Student: The target is a putative PIN family toxin from a toxin-antitoxin system of Candidatus Roizmanbacteria: MEQIPIFLDTDVIISALISSKGAAFTILNNQMLQKIVSKYIVEEVTEVCRRLKISKQKQSTLKNLTQISVQLKKEELMKTFAGYVLDQEDCHVVAGAVISGTKFLLTYNLKDYRTLKISNDLSVMVMSPGTFLQYLRSL

The starting binder is a nanobody, numbered sequentially along its chain: QVQLQESGGGLVQAGGSLRLSCAASGNIDDNFPVGWYRQAPGKEREFVAGIYRGVAAYADSVKGRFTISRDNAKNTVYLQMNSLKPEDTAVYYCAANFLVAGKSYWGQGTQVTVSS

Modelled complex:
Amino acid sequence: MEQIPIFLDTDVIISALISSKGAAFTILNNQMLQKIVSKYIVEEVTEVCRRLKISKQKQSTLKNLTQISVQLKKEELMKTFAGYVLDQEDCHVVAGAVISGTKFLLTYNLKDYRTLKISNDLSVMVMSPGTFLQYLRSL
Amino acid sequence: QVQLQESGGGLVQAGGSLRLSCAASGNIDDNFPVGWYRQAPGKEREFVAGIYRGVAAYADSVKGRFTISRDNAKNTVYLQMNSLKPEDTAVYYCAANFLVAGKSYWGQGTQVTVSS
């Protein structure tokens, strides 16, 4: 049975590490989903984990993430992706999702993404974790 | 309609190189993400490399060894595979992600076998 590839923003991963009771935790532990992140996301998660003192035992669930590397520096991604985000620091998130061929980008910070433009131009659906679980149930 | 056909697979010794091609019969341009995926026996299909408007991304397992490129004049996407390892053995597929209707177009795959 083929897994459904999804791309995860930093806030989704952190939410899953902090609480076992939410949609993000359910998604990270769902074996039918291929959880994809870029090295930029991993760097952000690592820094947040260090700052919040999240244990290395909890961080062991991150080894189930599929990591990809986007070739350009974050600043250089703005030439291609700035039109899809309100905060240019988020260009790397859109880049990772589209280039890895994922159709779902999960984030809690939907207002920072131009979701209709991303869907129309790039065929990536930007959703909250909760909305994505509702989508899965409708399948 | 887009039809994709992979070629360039085969048997190669570890440390060797292969170049895969993905030829498209319909118009694909820089506005469509195109990628290479692979599936080994008994394993899930996994992302290998992708390209969109000149920006490439790679799975960590192949970064530094594989290079994706696109030739718009030939309507073809390439995967240059260097320093091949036995764990690279798989069927390799190319896919173009279509924006309208949410459809992805896949080739039939090409076998790559890396002997130790």
């Amino acid at each position: 049975m083929e897994q459904i590839p999804i791309f995860l923003d930093t806030d989704v991963i952190i939410s899953a590490l902090i609480s076992s009771k939410g949609a993000a935790f359910t998604i990270l532990n769902n074996q039918m989903l291929q959880k994809i992140v870029s090295k930029y996301i991993v760097e952000e998660v690592t820094e947040v984990c260090r700052r919040l003192k999240i244990s290395k035992q909890k961080q062991s669930t991150l080894k189930n993430l599929t990591q990809i590397s986007v070739q350009l520096k974050k600043e250089e991604l703005m030439k291609t992706f700035a039109g899809y985000v309100l905060d240019q620091e988020d260009c790397h998130v859109v880049a990772g999702a589209v280039i890895s061929g994922t159709k779902f980008l999960l984030t809690y910070n939907l207002k920072d993404y131009r979701t209709l433009k991303i869907s129309n131009d790039l065929s990536v659906m930007v959703m909250s974790p909760g909305t994505f679980l509702q989508y899965l149930r409708s399948l | 309609q887009v039809q994709l056909q992979e070629s360039g697979g085969g048997l190669v010794q570890a440390g060797g190189s292969l170049r895969l091609s993905c030829a498209a019969s319909g118009n694909i341009d820089d506005n469509f993400p195109v990628g290479w995926y692979r599936q080994a026996p008994g394993k899930e299909r996994e992302f290998v490399a992708g390209i969109y408007r000149g920006v490439a991304a790679y799975a960590d397992s192949v970064k530094g060894r594989f290079t994706i490129s696109r030739d718009n004049a030939k309507n073809t996407v390439y995967l240059q595979m260097n320093s091949l390892k036995p764990e690279d053995t798989a069927v390799y597929y190319c896919a173009a992600n279509f924006l309208v209707a949410g459809k992805s177009y896949w080739g039939q795959g090409t076998q790559v076998t890396v002997s130790s």

Where do they meet?

Tutor: The binder's CDR2 loop and the framework just after it pair, backbone to backbone, with the target's strand around Gln67 to Gln71. Binder Phe47, Tyr52, Val55 and Ala57 cover a largely nonpolar patch that includes target Leu72, Phe81 and Ile99. CDR3 reaches target Lys103 and the stretch from Asp121 to Ser123. All structures and binding outcomes here are computed, not measured.

Student: Each trial is compared with the baseline, the best design so far. What happens with V55Y in CDR2 and G102W in CDR3?

Tutor: They give a large predicted loss. Tyr55 keeps valine's contacts with target Leu72 and Ile99, adds Leu77 and Phe81, and hydrogen-bonds to Thr80 and the Glu76 backbone. Trp102 trades glycine's backbone hydrogen bond to target Lys103 for packing around Ser123 and Met125. Binder Glu44, Phe47 and Tyr52 lose contacts, so the added bulk may shift the whole fit.

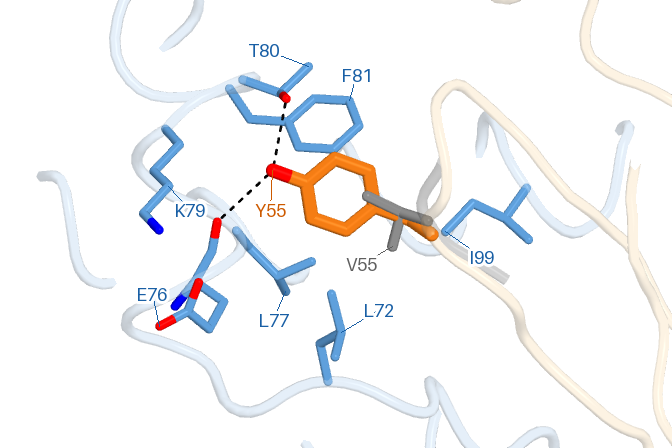
V55Y beside target Leu72, Thr80, Phe81 and Ile99, with the old side chain gray, the new one orange and target residues blue. Only one of the repeated predictions is pictured each time, with dashes for its possible hydrogen bonds; some don't hold up in repeat predictions, and the text doesn't count them.

Student: What about A56H in CDR2?

Tutor: That design is less likely to bind, by the model. His56 retains alanine's backbone pairing with target Gln71 and also rests against that residue, so the contacts don't explain the loss.

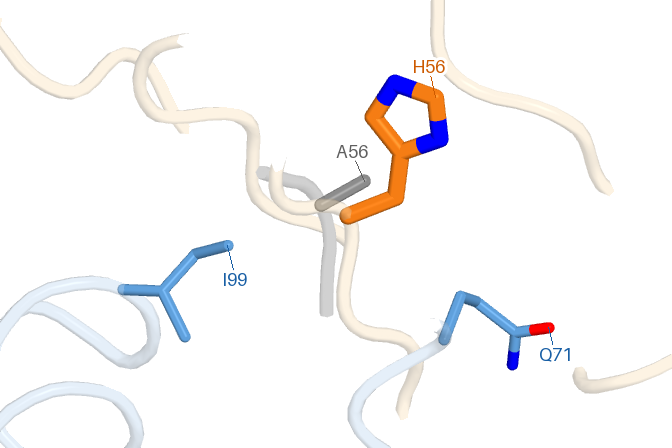
A56H with target Gln71 and Ile99.

Student: And G54E in CDR2 with K103L in CDR3?

Tutor: The pair is a predicted loss. Gly54 has no steady contact, and Glu54 only grazes target Leu72. Binder residue 103 just brushes the target's own Lys103 either way. The cost may be indirect, since binder Arg53, Asp60 and Leu99 lose contacts with target Thr80, Gln67 and Asp121, respectively.

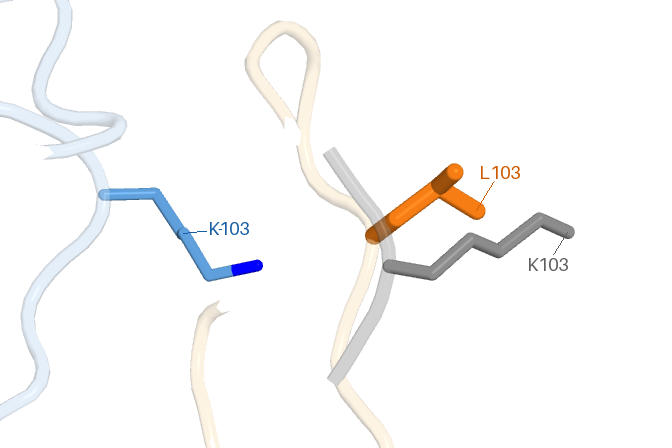
The binder's K103L with target Lys103.

Student: How do L99I and G102R fare, both in CDR3?

Tutor: Predicted binding is about the same, so the baseline stays. Leu99 lies along target Asp121 to Ser123, with a backbone hydrogen bond to Ser123, whereas Ile99 sits against Asn120. Arg102 bonds to target Ser119 in place of Lys103, and binder Asp60 loses its pairing with target Gln67. The new contacts may roughly compensate for the old.

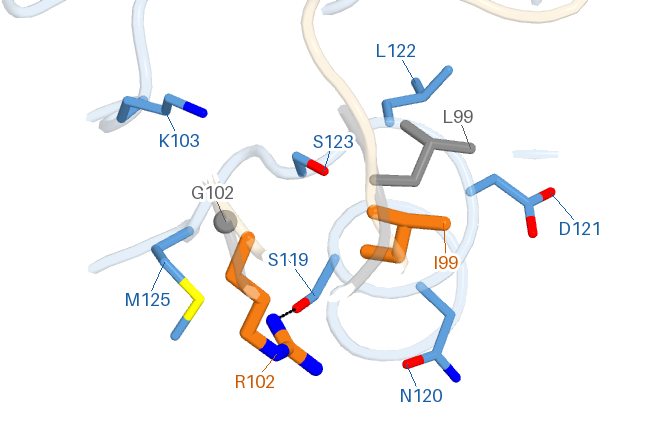
L99I and G102R with target Lys103 and Ser119 through Ser123.

Student: What about L99M and G102Y at the same positions?

Tutor: Again the model sees little change. Met99 only skims target Ser123, and Tyr102 lightly touches target Lys103, Met125, Tyr135 and Leu139. The original backbone bonds go, which suggests this loop's starting arrangement is not essential.

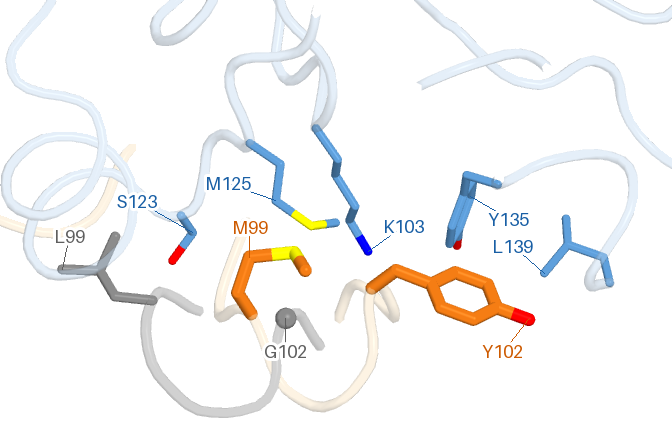
L99M and G102Y near target Lys103, Ser123 and Met125, with the old binder laid onto the new pose.

Student: What do N31G in CDR1 and G50R in CDR2 do?

Tutor: They make binding far less likely, by the model, which cannot place the binder reliably. In the baseline, Asn31 has no steady contact and Gly50 sits just within reach of target Ile99. A long, charged arginine may not fit there, though the trial doesn't separate the replacements.

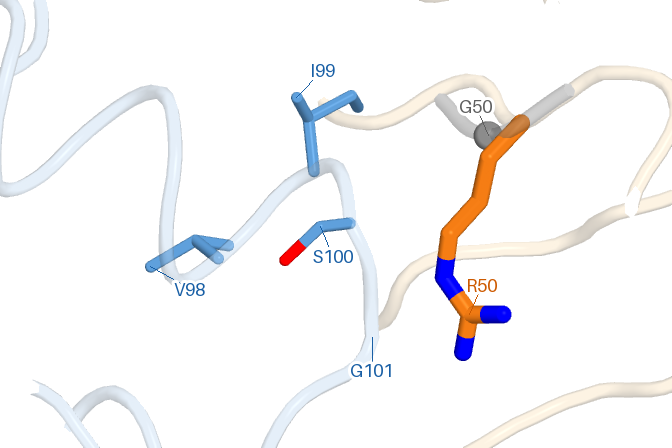
G50R with target Val98 through Gly101.

Student: And S104A alone, in CDR3?

Tutor: The prediction hardly moves. Removing the hydroxyl removes the hydrogen bond to target Lys103, and binder Glu44 and Leu99 shed contacts too. That bond appears dispensable, perhaps because water serves the lysine equally well.

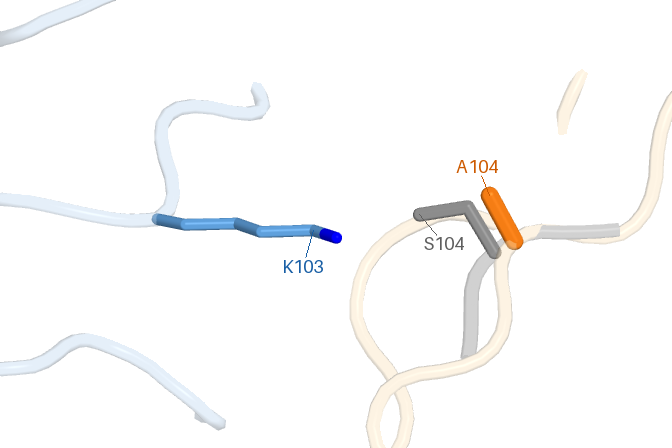
S104A with target Lys103.

Student: What comes of R53Q in CDR2?

Tutor: It is predicted to bind about as well. Glutamine leans on target Thr80 as arginine does, although binder Tyr52 loses touch with that threonine. The positive charge seems unnecessary here.

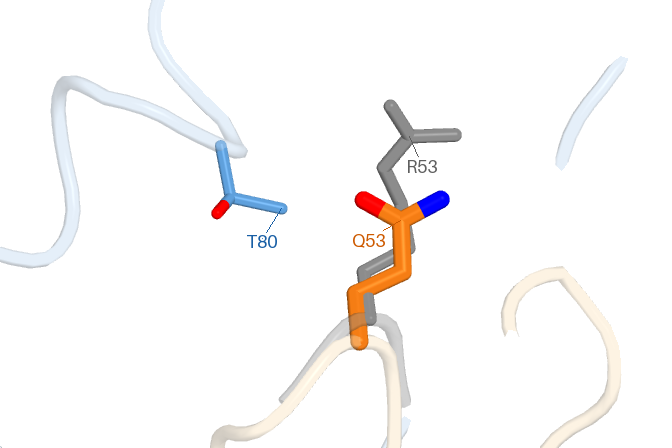
R53Q with target Thr80.

Student: How about Y58S in CDR2 with F98L in CDR3?

Tutor: This is a predicted gain, and both replacements enter the baseline. Ser58 keeps tyrosine's backbone pairing with target Ser69, while Leu98, like phenylalanine, only grazes target Ser123. Neither aromatic ring seems to contribute much packing, but the contacts don't show why removing them helps, or which matters.

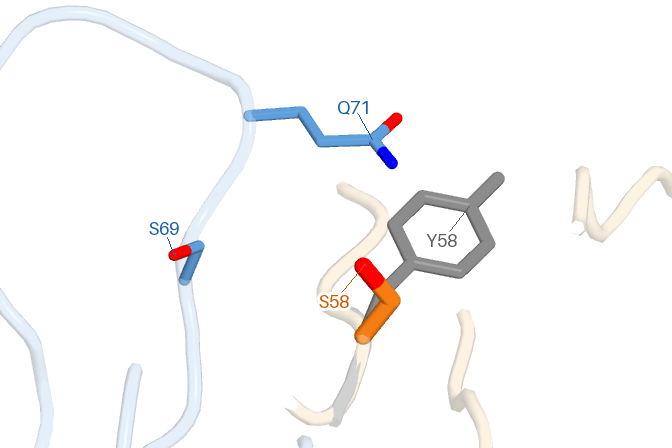
Y58S with target Ser69 and Gln71.

Student: On that baseline, what does L99N in CDR3 do?

Tutor: The design is more likely to bind, by the model, and Asn99 is carried forward. Leucine contacts target Asp121 and Leu122 and bonds through its backbone to Ser123. Asparagine instead rests on Asp121 and hydrogen-bonds to its backbone, while binder Leu98 takes over the bond to target Ser123. A neutral amide may suit this polar stretch of backbone.

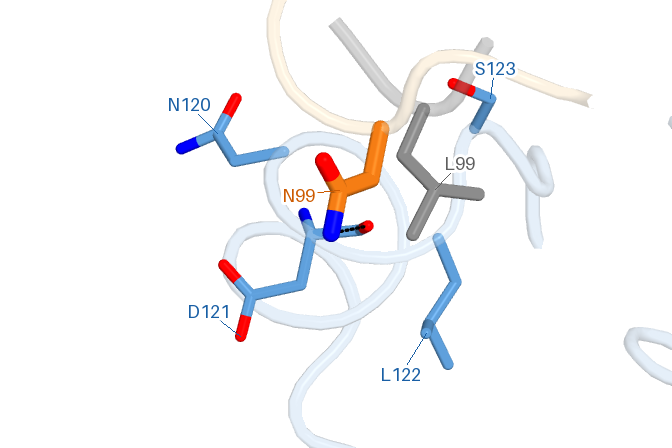
L99N with target Asn120 through Ser123.

Student: What about S58P in CDR2 and G102A in CDR3?

Tutor: A large predicted loss follows. Pro58 still pairs with target Ser69 and now touches Gln71, and Ala102 turns a faint contact with target Lys103 into packing and a backbone bond. Binder Lys63 gains a bond to target Ser69, while binder Tyr52 leaves target Thr80. These contacts hardly explain the drop; both replacements restrict the backbone, so strain is one possibility.

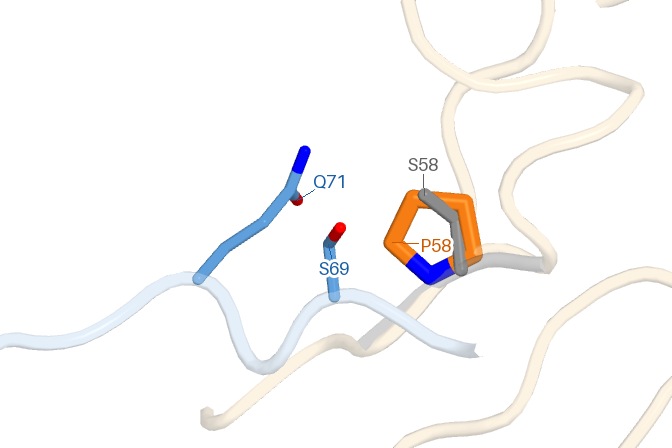
S58P with target Ser69 and Gln71.

Student: And G50I in CDR2 with L98G in CDR3?

Tutor: By the model, this one is far less likely to bind, and no dependable pose emerges. In the baseline, Gly50 brushes target Ile99 and the Leu98 backbone bonds to target Ser123. Isoleucine may crowd the interface, as suspected for arginine, or glycine may loosen CDR3.

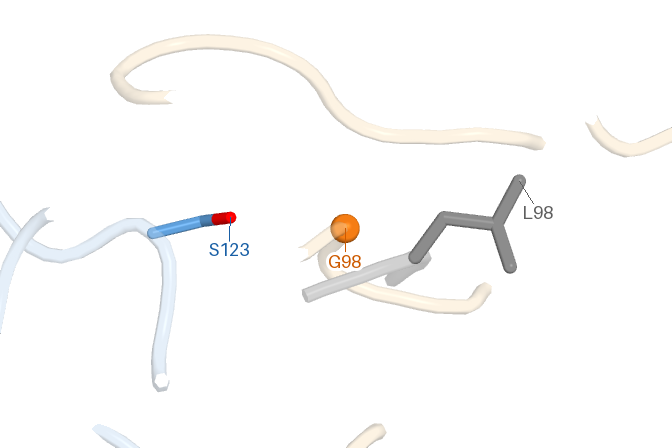
L98G with target Ser123.

Student: What happens with V55N and A57V, both in CDR2?

Tutor: The predicted loss is large, and the binder's placement becomes uncertain. Baseline Val55 and Ala57 nestle against target Ile99, along with Leu72 and Val70, respectively. Asparagine would bring a polar group into that greasy patch, and valine adds bulk, so either could be responsible.

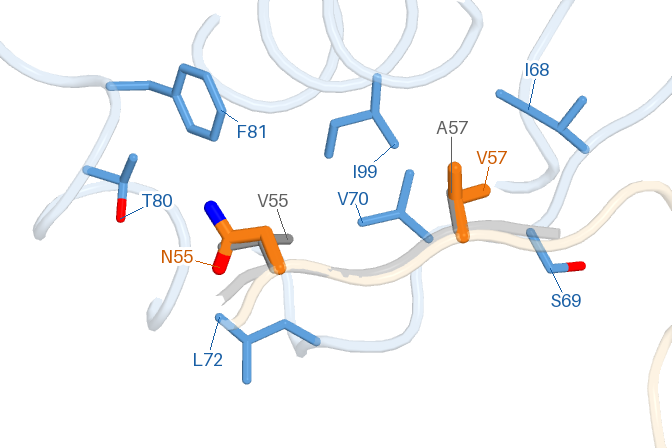
V55N and A57V near target Val70, Leu72 and Ile99, with the variant laid onto the earlier design's pose.

Student: How about P33H in CDR1 with N99L, which returns leucine to CDR3?

Tutor: Together they bring a predicted gain and become the baseline. Pro33 touches target Val98, whereas His33 lies against target Ile99 and hydrogen-bonds to its backbone, something proline's side chain cannot do. Leu99 gives up asparagine's bond to target Asp121 and recovers Leu122 and Ser123, while binder Val100 pairs with the Asp121 backbone. Binder Tyr52 and Ala56 gain packing, though Tyr37, Leu98 and Ser104 lose hydrogen bonds. Since asparagine beats leucine in the earlier trial, histidine is the likelier contributor, but it isn't tested alone.

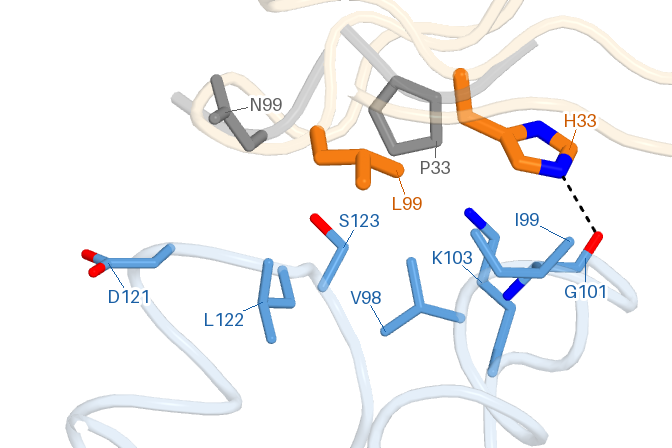
P33H and N99L with target Val98, Ile99 and Asp121 through Ser123.

Student: What do V100P and K103L do in CDR3?

Tutor: They leave predicted binding roughly level and aren't kept. Proline, lacking a backbone NH, loses valine's pairing with target Asp121 and only skims it and Asn120. Binder residue 103 has no steady contact either way. That pairing therefore seems optional.

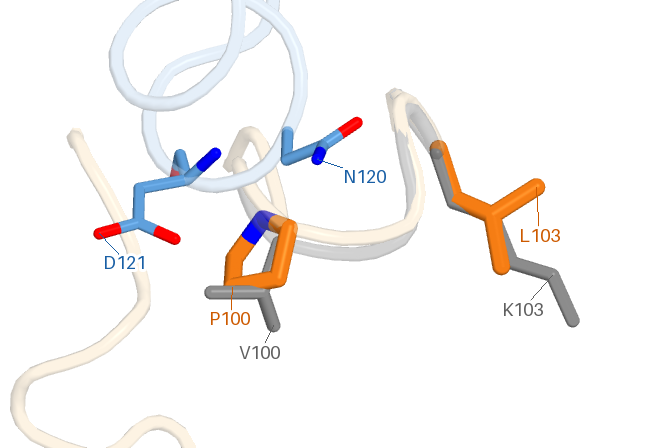
V100P and K103L with target Asn120 and Asp121.

Student: And L99E alone, in the same loop?

Tutor: It is far less likely to bind, by the model. Glu99 keeps leucine's contact with target Leu122 and backbone bond to Ser123, and adds a salt bridge to target Lys103, while binder Tyr52 loses target Ile99. Leucine, isoleucine, methionine and asparagine are all tolerated here and all neutral. A negative charge may cost more, through partial burial or nearness to target Asp121, than the salt bridge repays.

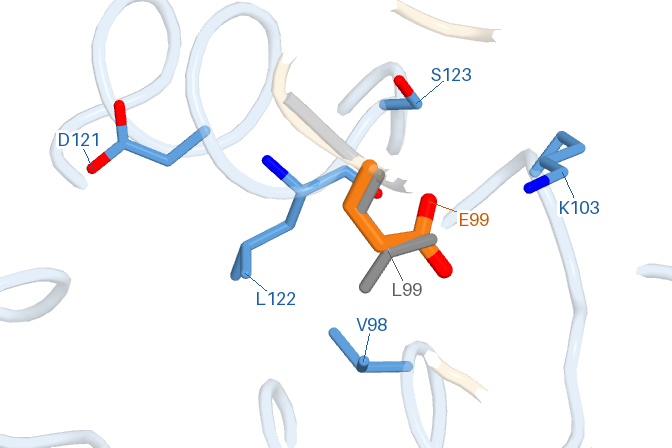
L99E with target Lys103, Asp121, Leu122 and Ser123.

Student: What about H33Q in CDR1 with L98D in CDR3?

Tutor: The result is a predicted gain, and both are kept. Gln33 preserves histidine's packing on target Ile99 and the bond to its backbone. Asp98 just reaches target Ser123, where Leu98 has no steady contact. Binder Tyr37 regains its bond to the target Ser100 backbone and binder Arg45 gains one to target Gln34, while the contacts recently gained by binder Tyr52, Ala56 and Val100 go. The interface may settle differently, but neither replacement can be credited alone.

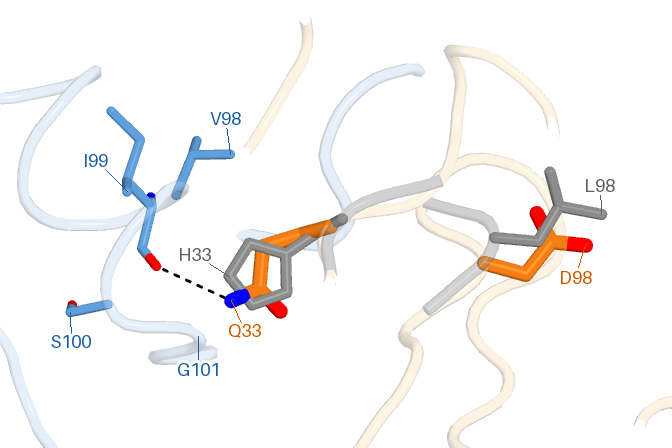
H33Q and L98D with target Val98 through Gly101.

Student: Which design comes out best overall?

Tutor: This latest baseline, which differs from the start by P33Q, Y58S and F98D and is far more likely to bind, by the model, with a confidently predicted interface: QVQLQESGGGLVQAGGSLRLSCAASGNIDDNFQVGWYRQAPGKEREFVAGIYRGVAASADSVKGRFTISRDNAKNTVYLQMNSLKPEDTAVYYCAANDLVAGKSYWGQGTQVTVSS

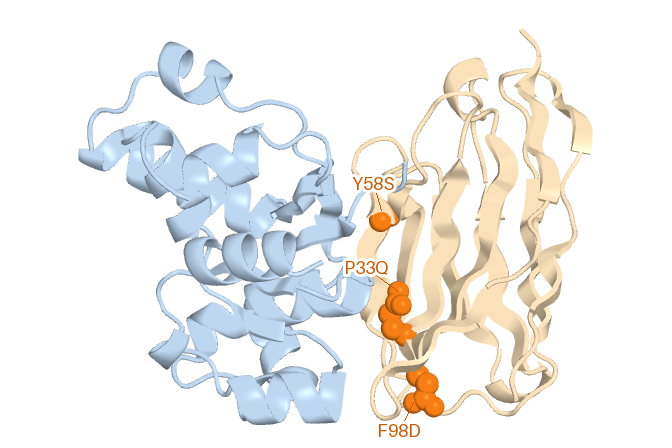
The whole final complex, with the target pale blue, the binder pale orange and the side chains changed by P33Q, Y58S and F98D as orange spheres.

Student: So what does this target want from a binder?

Tutor: The predictions favor backbone pairing from binder Ala56, Ser58 and Asp60 to target Gln71, Ser69 and Gln67. Beside it, compact, nonpolar Val55 and Ala57 join binder Phe47 around target Ile99, while binder Tyr52 covers target Phe81, Val98 and Leu122.

The preferred designs also have a side chain at binder position 33 that can hydrogen-bond to the target Ile99 backbone, and smaller, nonaromatic residues at 58 and 98, though that evidence comes from paired replacements. Binder position 99 does best with a neutral residue such as leucine or asparagine.

The predictions argue against glutamate at binder position 99 and histidine at 56. Less certainly, they also disfavor enlarging Gly50 or Ala57, putting a bulky or polar residue at 55, and placing proline at 58. On this target, extra contacts alone are a poor guide to a predicted gain.